Target, a fibronectin type-III domain of human Tenascin-R: APKNLRVGSRTATSLDLEWDNSEAEVQEYKVVYSTLAGEQYHEVLVPRGIGPTTRATLTDLVPGTEYGVGISAVMNSQQSVPATMNARTELD

Starting binder, a 116-residue nanobody: QLQLVESGGGLVQAGGSMRLSCAASGTIVLFVMGWHRQAPGKQRELVAKIRRSTPSYDDSVKGRFTISRDNTKNTVYLQMNSLKVEDTAVYYCAALFLSDDGWDYWGQGTQVTVSS

A model of the two together, with the target as the first chain:
């Protein structure tokens, strides 16, 4: 699982995520997110970042809204158990 | 590492009701949550699952059991009504990450015993 999942900057409609890279063989991550009601579910693939961490920006989010976020490492089409957190967008 | 802890099991008379709870150590909104059961001498079987807000049930419990979830409390419930002796089993809470794998996390189980 990815480690140290955290939110960097955020706006009313976006969340910047950052996590420590997994083992070198991991080439990409699957990022999933939805509101806590389970609405607006999305999946995106994010390539492994250069250096120690990988970042992703979730966009088109609803202001003032708490999201559940999950990130799995993907290797050879297999997925790790996810790292998860909640994160909230800013108000308008 | 998501951890799941079941509670609410015990002894109940046939025709009675019982509510099981499953407390998760972290966010569950991204998981399919499910209840499985294993009767003595039988294989573990899926009883009910809930994807986001949509439940589904094994035919043997449809109309009698209701799965629900509270994502703000990271808790899943199984309301069991009109219990039968055949419902006697260890009940396990399980979680599947939404992508596509088999059940990733399991609780330790809670015993439900239905007496006639």
């Amino acid at each position: 699982a990815p480690k140290n999942l955290r939110v960097g900057s955020r706006t009313a409609t976006s969340l910047d995520l950052e996590w420590d890279n997994s083992e070198a063989e991991v080439q990409e991550y699957k990022v999933v997110y939805s509101t806590l009601a389970g609405e607006q579910y999305h999946e995106v693939l994010v390539p492994r970042g250069i250096g120690p961490t990988t970042r992703a920006t979730l966009t088109d989010l609803v202001p003032g809204t708490e999201y559940g976020v999950g990130i799995s490492a993907v290797m050879n089409s297999q997925q790790s158990v996810p790292a998860t957190m909640n994160a909230r967008t800013e108000l308008d | 590492q998501l951890q799941l802890v079941e509670s609410g099991g015990g002894l109940v008379q046939a025709g009675g009701s019982m509510r099981l709870s499953c407390a998760a150590s972290g966010t569950i909104v991204l998981f399919v949550m499910g209840w499985h059961r294993q009767a003595p001498g039988k294989q573990r079987e899926l009883v009910a699952k809930i994807r986001r807000s949509t439940p589904s049930y094994d035919d043997s419990v449809k109309g009698r059991f209701t799965i629900s979830r509270d994502n703000t409390k990271n808790t899943v419930y199984l309301q069991m009504n009109s219990l039968k002796v055949e419902d006697t089993a260890v009940y396990y809470c399980a979680a599947l990450f939404l992508s596509d794998d088999g059940w990733d996390y399991w609780g330790q189980g809670t015993q439900v015993t239905v007496s006639s």

The site comprised a strand surface around target Val32, Gly70 and Thr84, bordered by loops bearing target Leu36, Tyr41 and Pro82. Binder Leu30 and Phe31 (CDR1) and Phe97 (CDR3) covered the strands and target Pro82, while binder Val29 and Arg52 met target Leu36 and Tyr41, respectively.

All structures and outcomes here were predicted, not measured. Numbering is sequential along each chain rather than by an antibody scheme, and residues are the binder's unless marked as the target's. Each design was made from and compared with the current lead, initially the starting nanobody.

## Design 1

Consider Leu30Gly/Phe97Leu/Tyr105Trp, which greatly worsened predicted binding. Leu30 and Phe97 had shared target Val32, and Tyr105 had rested on target Val81. No reliable pose emerged, possibly because nonpolar packing was lost, although no single mutation could be blamed.

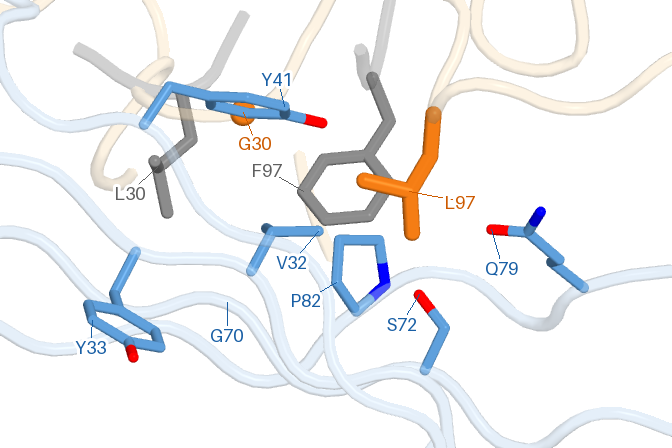
Leu30Gly/Phe97Leu near target Val32 and Pro82, with old side chains gray, new ones orange and target residues blue. In every panel, a dashed line is a polar contact in that particular model; the text goes by what most predictions agree on, which may be fewer bonds.

## Design 2

It seemed that Leu30Trp left predicted affinity far lower. Leucine had fitted against target Val32, Tyr33, Gly68 and Val69, whereas the variant could not be placed with confidence. The indole was probably too bulky for this patch.

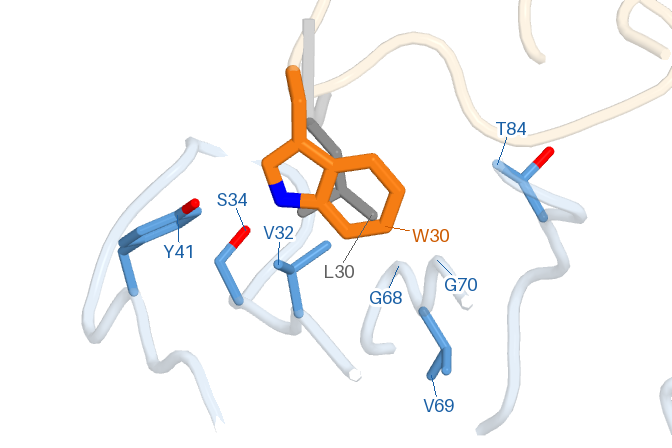
Leu30Trp near target Val32, Gly68 and Val69.

## Design 3

Our calculations indicated that Pro55Thr/Asp101Ser was roughly neutral toward complex formation. Neither position, in CDR2 and CDR3 respectively, held a persistent target contact before or after. The mutations were not retained.

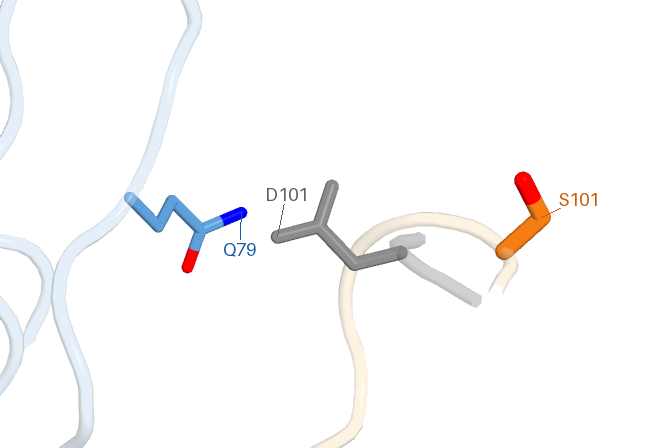
Asp101Ser near target Gln79.

## Design 4

For the Phe31Pro/Leu98Ile/Ser99Asn variant, modelled binding was far worse. Phe31 had covered target Pro82 and Thr84, Leu98 had met target Tyr41, and Ser99 had hydrogen-bonded to target Gln79. The new pose was uncertain. Proline may have cost aromatic packing and distorted CDR1, but its effect was not isolated.

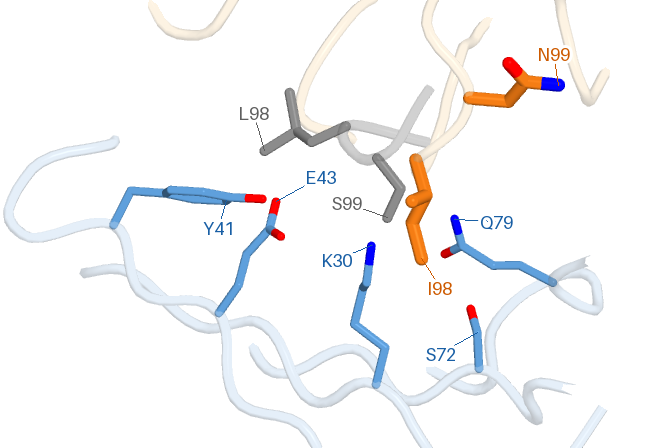
Leu98Ile/Ser99Asn, superimposed on the earlier pose, near target Tyr41 and Gln79.

## Design 5

Introduced into this binder, Leu30Ser/Phe97Trp/Ser99Gln was a large setback for predicted binding. No dependable arrangement replaced the packing around target Val32 or the hydrogen bond to target Gln79. A polar serine on a nonpolar patch and crowding by tryptophan were both plausible causes.

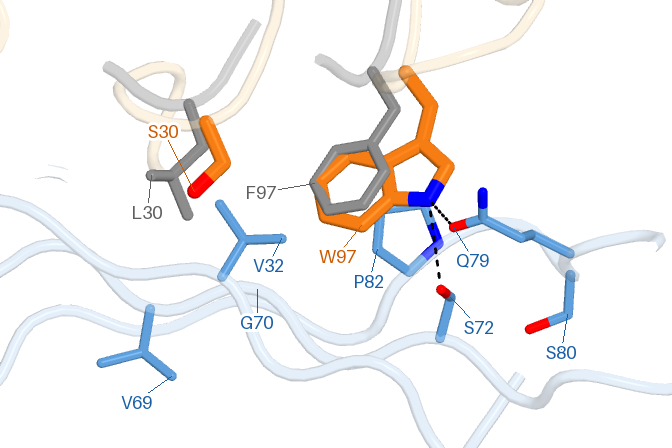
Leu30Ser/Phe97Trp near target Val32, Gly70 and Pro82.

## Design 6

Leu30Ile/Leu98Met had an essentially neutral influence on computed binding and was not kept. Ile30 preserved contact with target Val32, Gly68 and Val69, though not Tyr33, while Met98 traded target Tyr41 for Lys30. Position 30 apparently tolerated an aliphatic side chain of equal size.

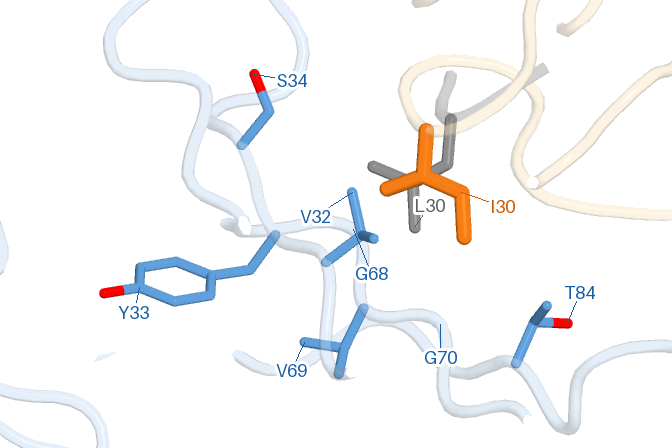
Leu30Ile near target Val32, Tyr33 and Val69.

## Design 7

Consider Phe97Thr, which worsened predicted binding. The ring had spanned target Val32, Gly70 and Pro82, and without it the binder had no well-defined placement. Threonine was probably too short to bridge them.

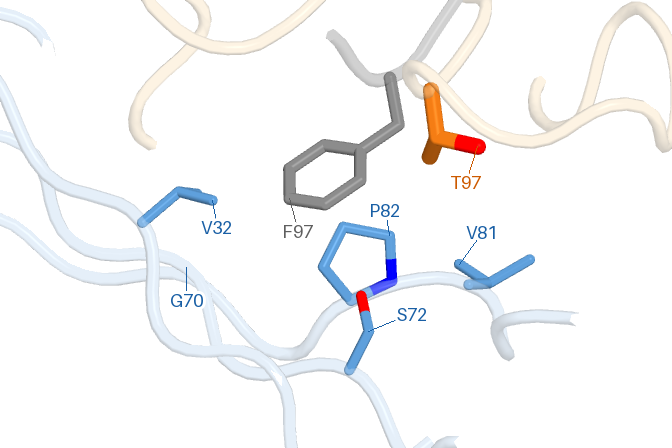
Phe97Thr near target Val32, Gly70 and Pro82.

## Design 8

Val29Gln/Arg52Ile/Leu98Ile appeared to leave predicted affinity about where it was. Gln29 added hydrogen bonds to target Ser34 and the backbone of target Ser34, Thr35 and Gly68. Both isoleucines maintained contact with target Tyr41, and Ile52 also reached target Gly38. The new bonds may only have repaid the cost of desolvating glutamine. The current lead stayed.

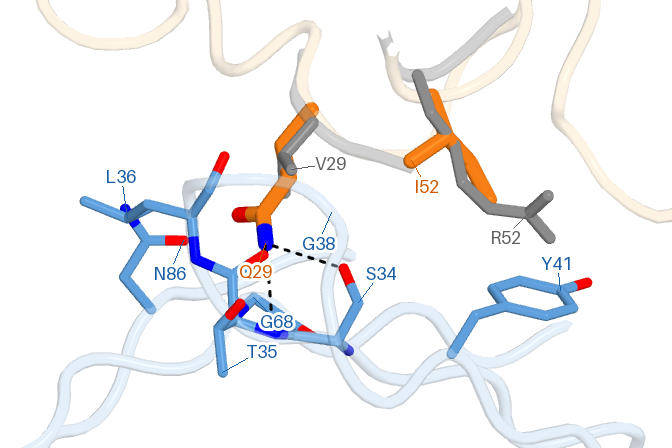
Val29Gln/Arg52Ile near target Ser34, Leu36 and Tyr41.

## Design 9

Our calculations indicated that Phe97Tyr favored complex formation, and it became the current lead. The ring stayed on target Pro82, left target Val32 and gained a hydrogen bond to the backbone of target Gly70. The hydroxyl apparently supplied a polar anchor while preserving aromatic packing.

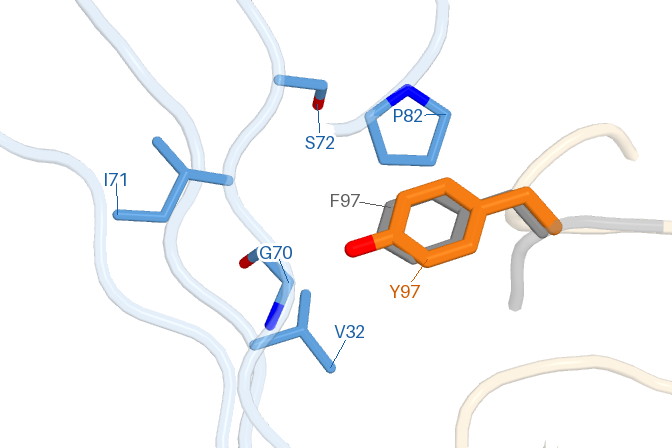
Phe97Tyr near target Gly70 and Pro82.

## Design 10

For the Thr27Trp variant, modelled binding was worse. Thr27 had hydrogen-bonded to target Asn86. Tryptophan instead occupied the patch around target Val32, Tyr33 and Gly68, and the pose shifted. Leu30 lost target Tyr33 and Gly68, and Val29 lost target Leu36, suggesting that the indole displaced better-fitting neighbors.

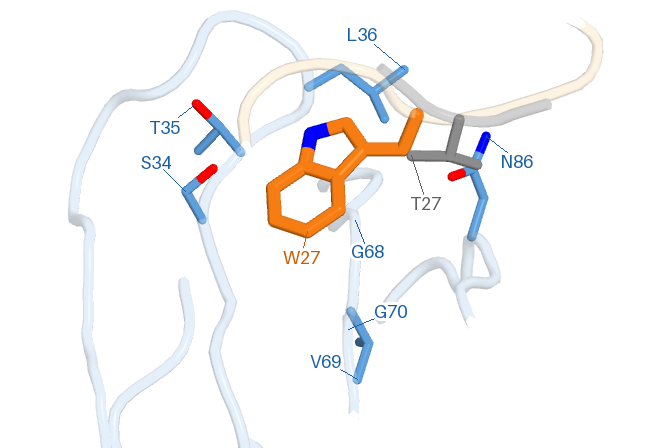
Thr27Trp near target Leu36, Gly68 and Asn86.

## Design 11

Introduced alone, Asp100Gly was a neutral change for predicted binding. Aspartate had lacked a stable contact, and glycine only grazed target Gln79. Although Ser99 gained a hydrogen bond to target Lys30, the current lead was unchanged.

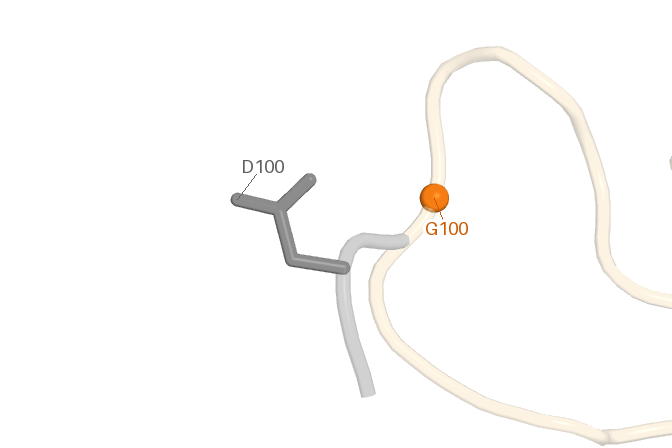
Asp100Gly, with the old binder superimposed on the new pose and no target residue close enough to draw.

## Design 12

Val32Thr/Asp100Gly favored computed binding, and both mutations were carried forward. Neither position steadily touched the target before or after, so contacts did not explain the gain. Since Asp100Gly alone had been neutral, Thr32 in CDR1 probably contributed, by itself or together with the glycine.

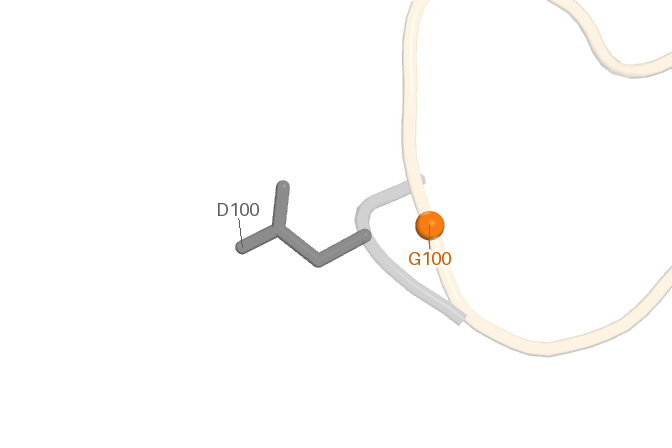
Asp100Gly, with no target residue close enough to draw.

## Design 13

Consider Leu96Ala/Tyr97Phe, which sharply worsened predicted binding. Phe97 lost the hydrogen bond to target Gly70 while adding contact with target Val32 and Ser72. Position 96 had no lasting target contact in either form, so any effect there was presumably indirect.

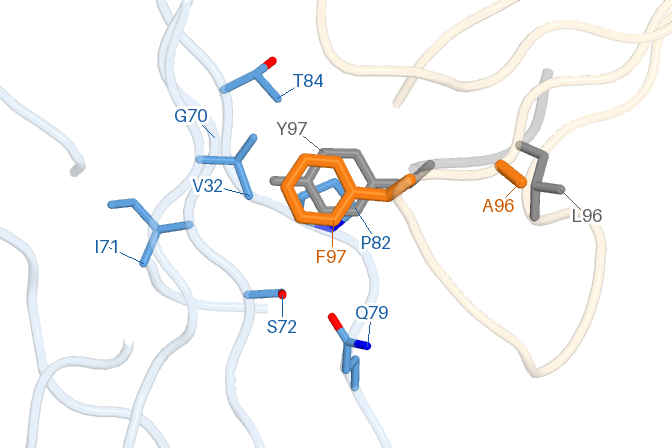
Leu96Ala/Tyr97Phe near target Gly70, Ser72 and Pro82.

## Design 14

It seemed that Tyr97Phe alone left predicted affinity lower. The bond to target Gly70 again disappeared, and extra packing by Phe31, Leu98 and Tyr105 did not compensate. The milder loss than in design 13 suggested that Leu96 also mattered, perhaps by supporting CDR3.

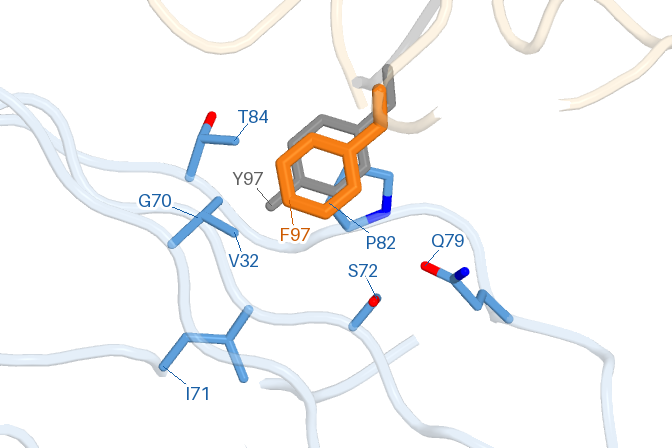
Tyr97Phe near target Val32, Gly70 and Ser72.

## Design 15

Our calculations indicated that Arg51Tyr/Arg52Lys/Ser99Thr strongly favored complex formation, making it the current lead. Tyr51 lay against target Tyr41, which arginine had only brushed. Lys52 kept that tyrosine contact and added target Gly38 and Glu39, while position 99 remained without a steady partner.

Ser53 also gained a hydrogen bond to target Glu39, and target Tyr41 gained packing from Leu30 and a hydrogen bond with the Val29 backbone. Closer enclosure of this target loop plausibly explained the gain, although the mutations were not separated.

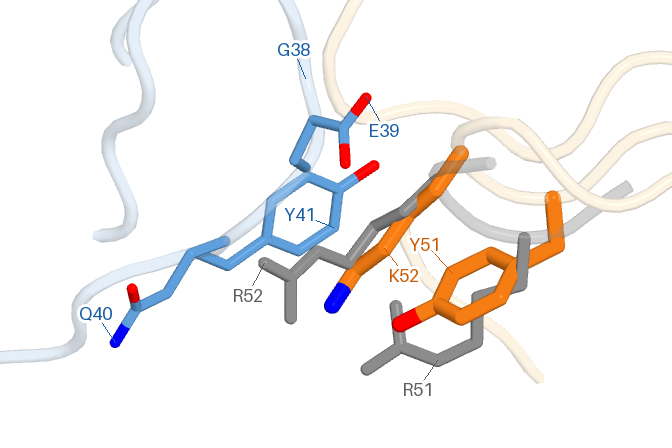
Arg51Tyr/Arg52Lys near target Gly38, Glu39 and Tyr41.

## Design 16

For the Val29Ile/Tyr105Phe variant, modelled binding was worse. Ile29 added target Gly38 and Gly68 but lost its backbone hydrogen bond to target Tyr41, and Thr72 left target Leu36. These losses may have outweighed firmer contact between Phe105 and target Val81 and a new bond from Lys52 to the backbone of target Glu39.

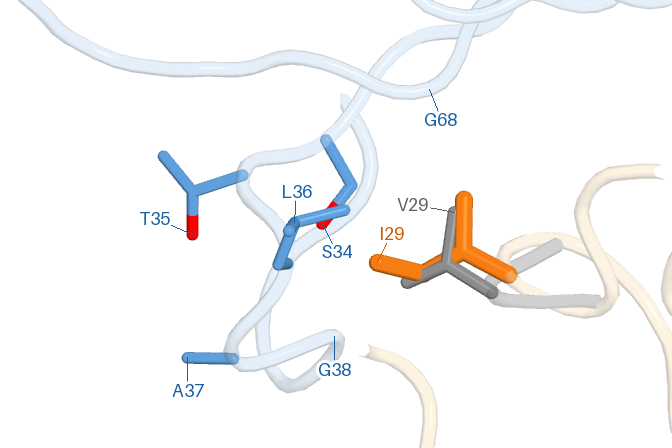
Val29Ile near target Leu36, Gly38 and Gly68.

## Design 17

Introduced into the current lead, Leu30Thr was a major setback for predicted binding. Leucine had nestled among target Val32, Tyr33, Tyr41 and Val69, whereas threonine yielded no trustworthy pose. It was probably too small and polar for this space.

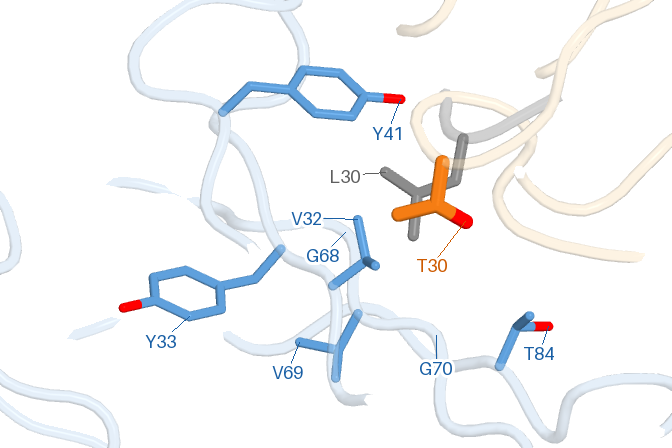
Leu30Thr near target Val32, Tyr33 and Tyr41.

## Design 18

Tyr97Phe in this background strongly disfavored computed binding. Here Tyr97 had contacted target Gly70 and Pro82 without the earlier hydrogen bond, and phenylalanine kept both contacts and added target Val32. Elsewhere, Val29 and Tyr51 lost their interactions with target Tyr41, and Ser53 its bond to target Glu39. The hydroxyl may therefore have helped orient the whole binder.

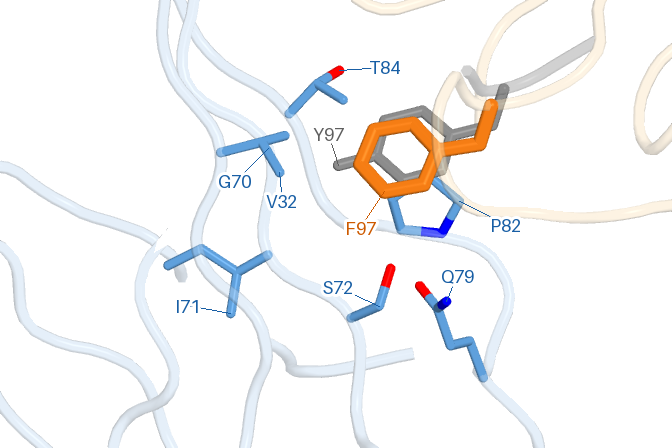
Tyr97Phe near target Val32, Gly70 and Pro82.

## Overall best design

Design 15 ranked best, with a confidently modelled interface and far better predicted binding than the start. It carried Val32Thr/Arg51Tyr/Arg52Lys/Phe97Tyr/Ser99Thr/Asp100Gly.

Final sequence: QLQLVESGGGLVQAGGSMRLSCAASGTIVLFTMGWHRQAPGKQRELVAKIYKSTPSYDDSVKGRFTISRDNTKNTVYLQMNSLKVEDTAVYYCAALYLTGDGWDYWGQGTQVTVSS

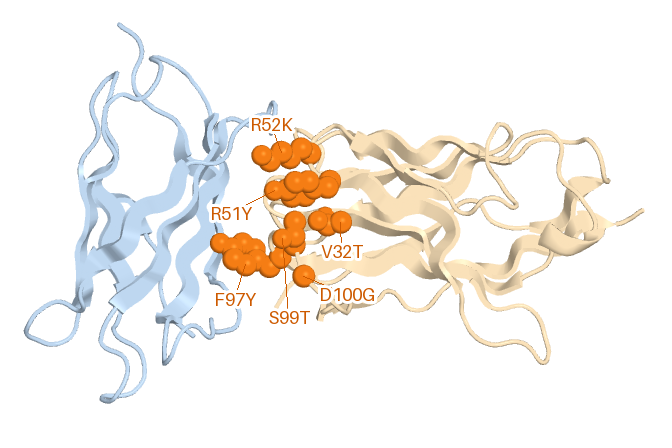
The final complex, with the target pale blue, the binder pale orange and side chains differing from the start as orange spheres.

The predictions favored a medium aliphatic side chain at position 30, leucine or possibly isoleucine, against target Val32 and Val69, and tyrosine at 97 against target Gly70 and Pro82. They also favored surrounding target Tyr41 with Leu30, Tyr51, Lys52, Leu98 and the Val29 backbone. Phe31 covered target Thr84, while the small polar Thr27, Ser53 and framework Asn71 hydrogen-bonded to target Asn86, Glu39 and the Leu36 backbone, respectively. Away from direct contact, Leu96 and the Thr32/Gly100 pair appeared worth keeping.

The predictions disfavored small, polar or very bulky residues at 30, tryptophan at 27, and loss of the ring or hydroxyl at 97. Added contacts did not help in designs that also disrupted those around target Leu36 and Tyr41.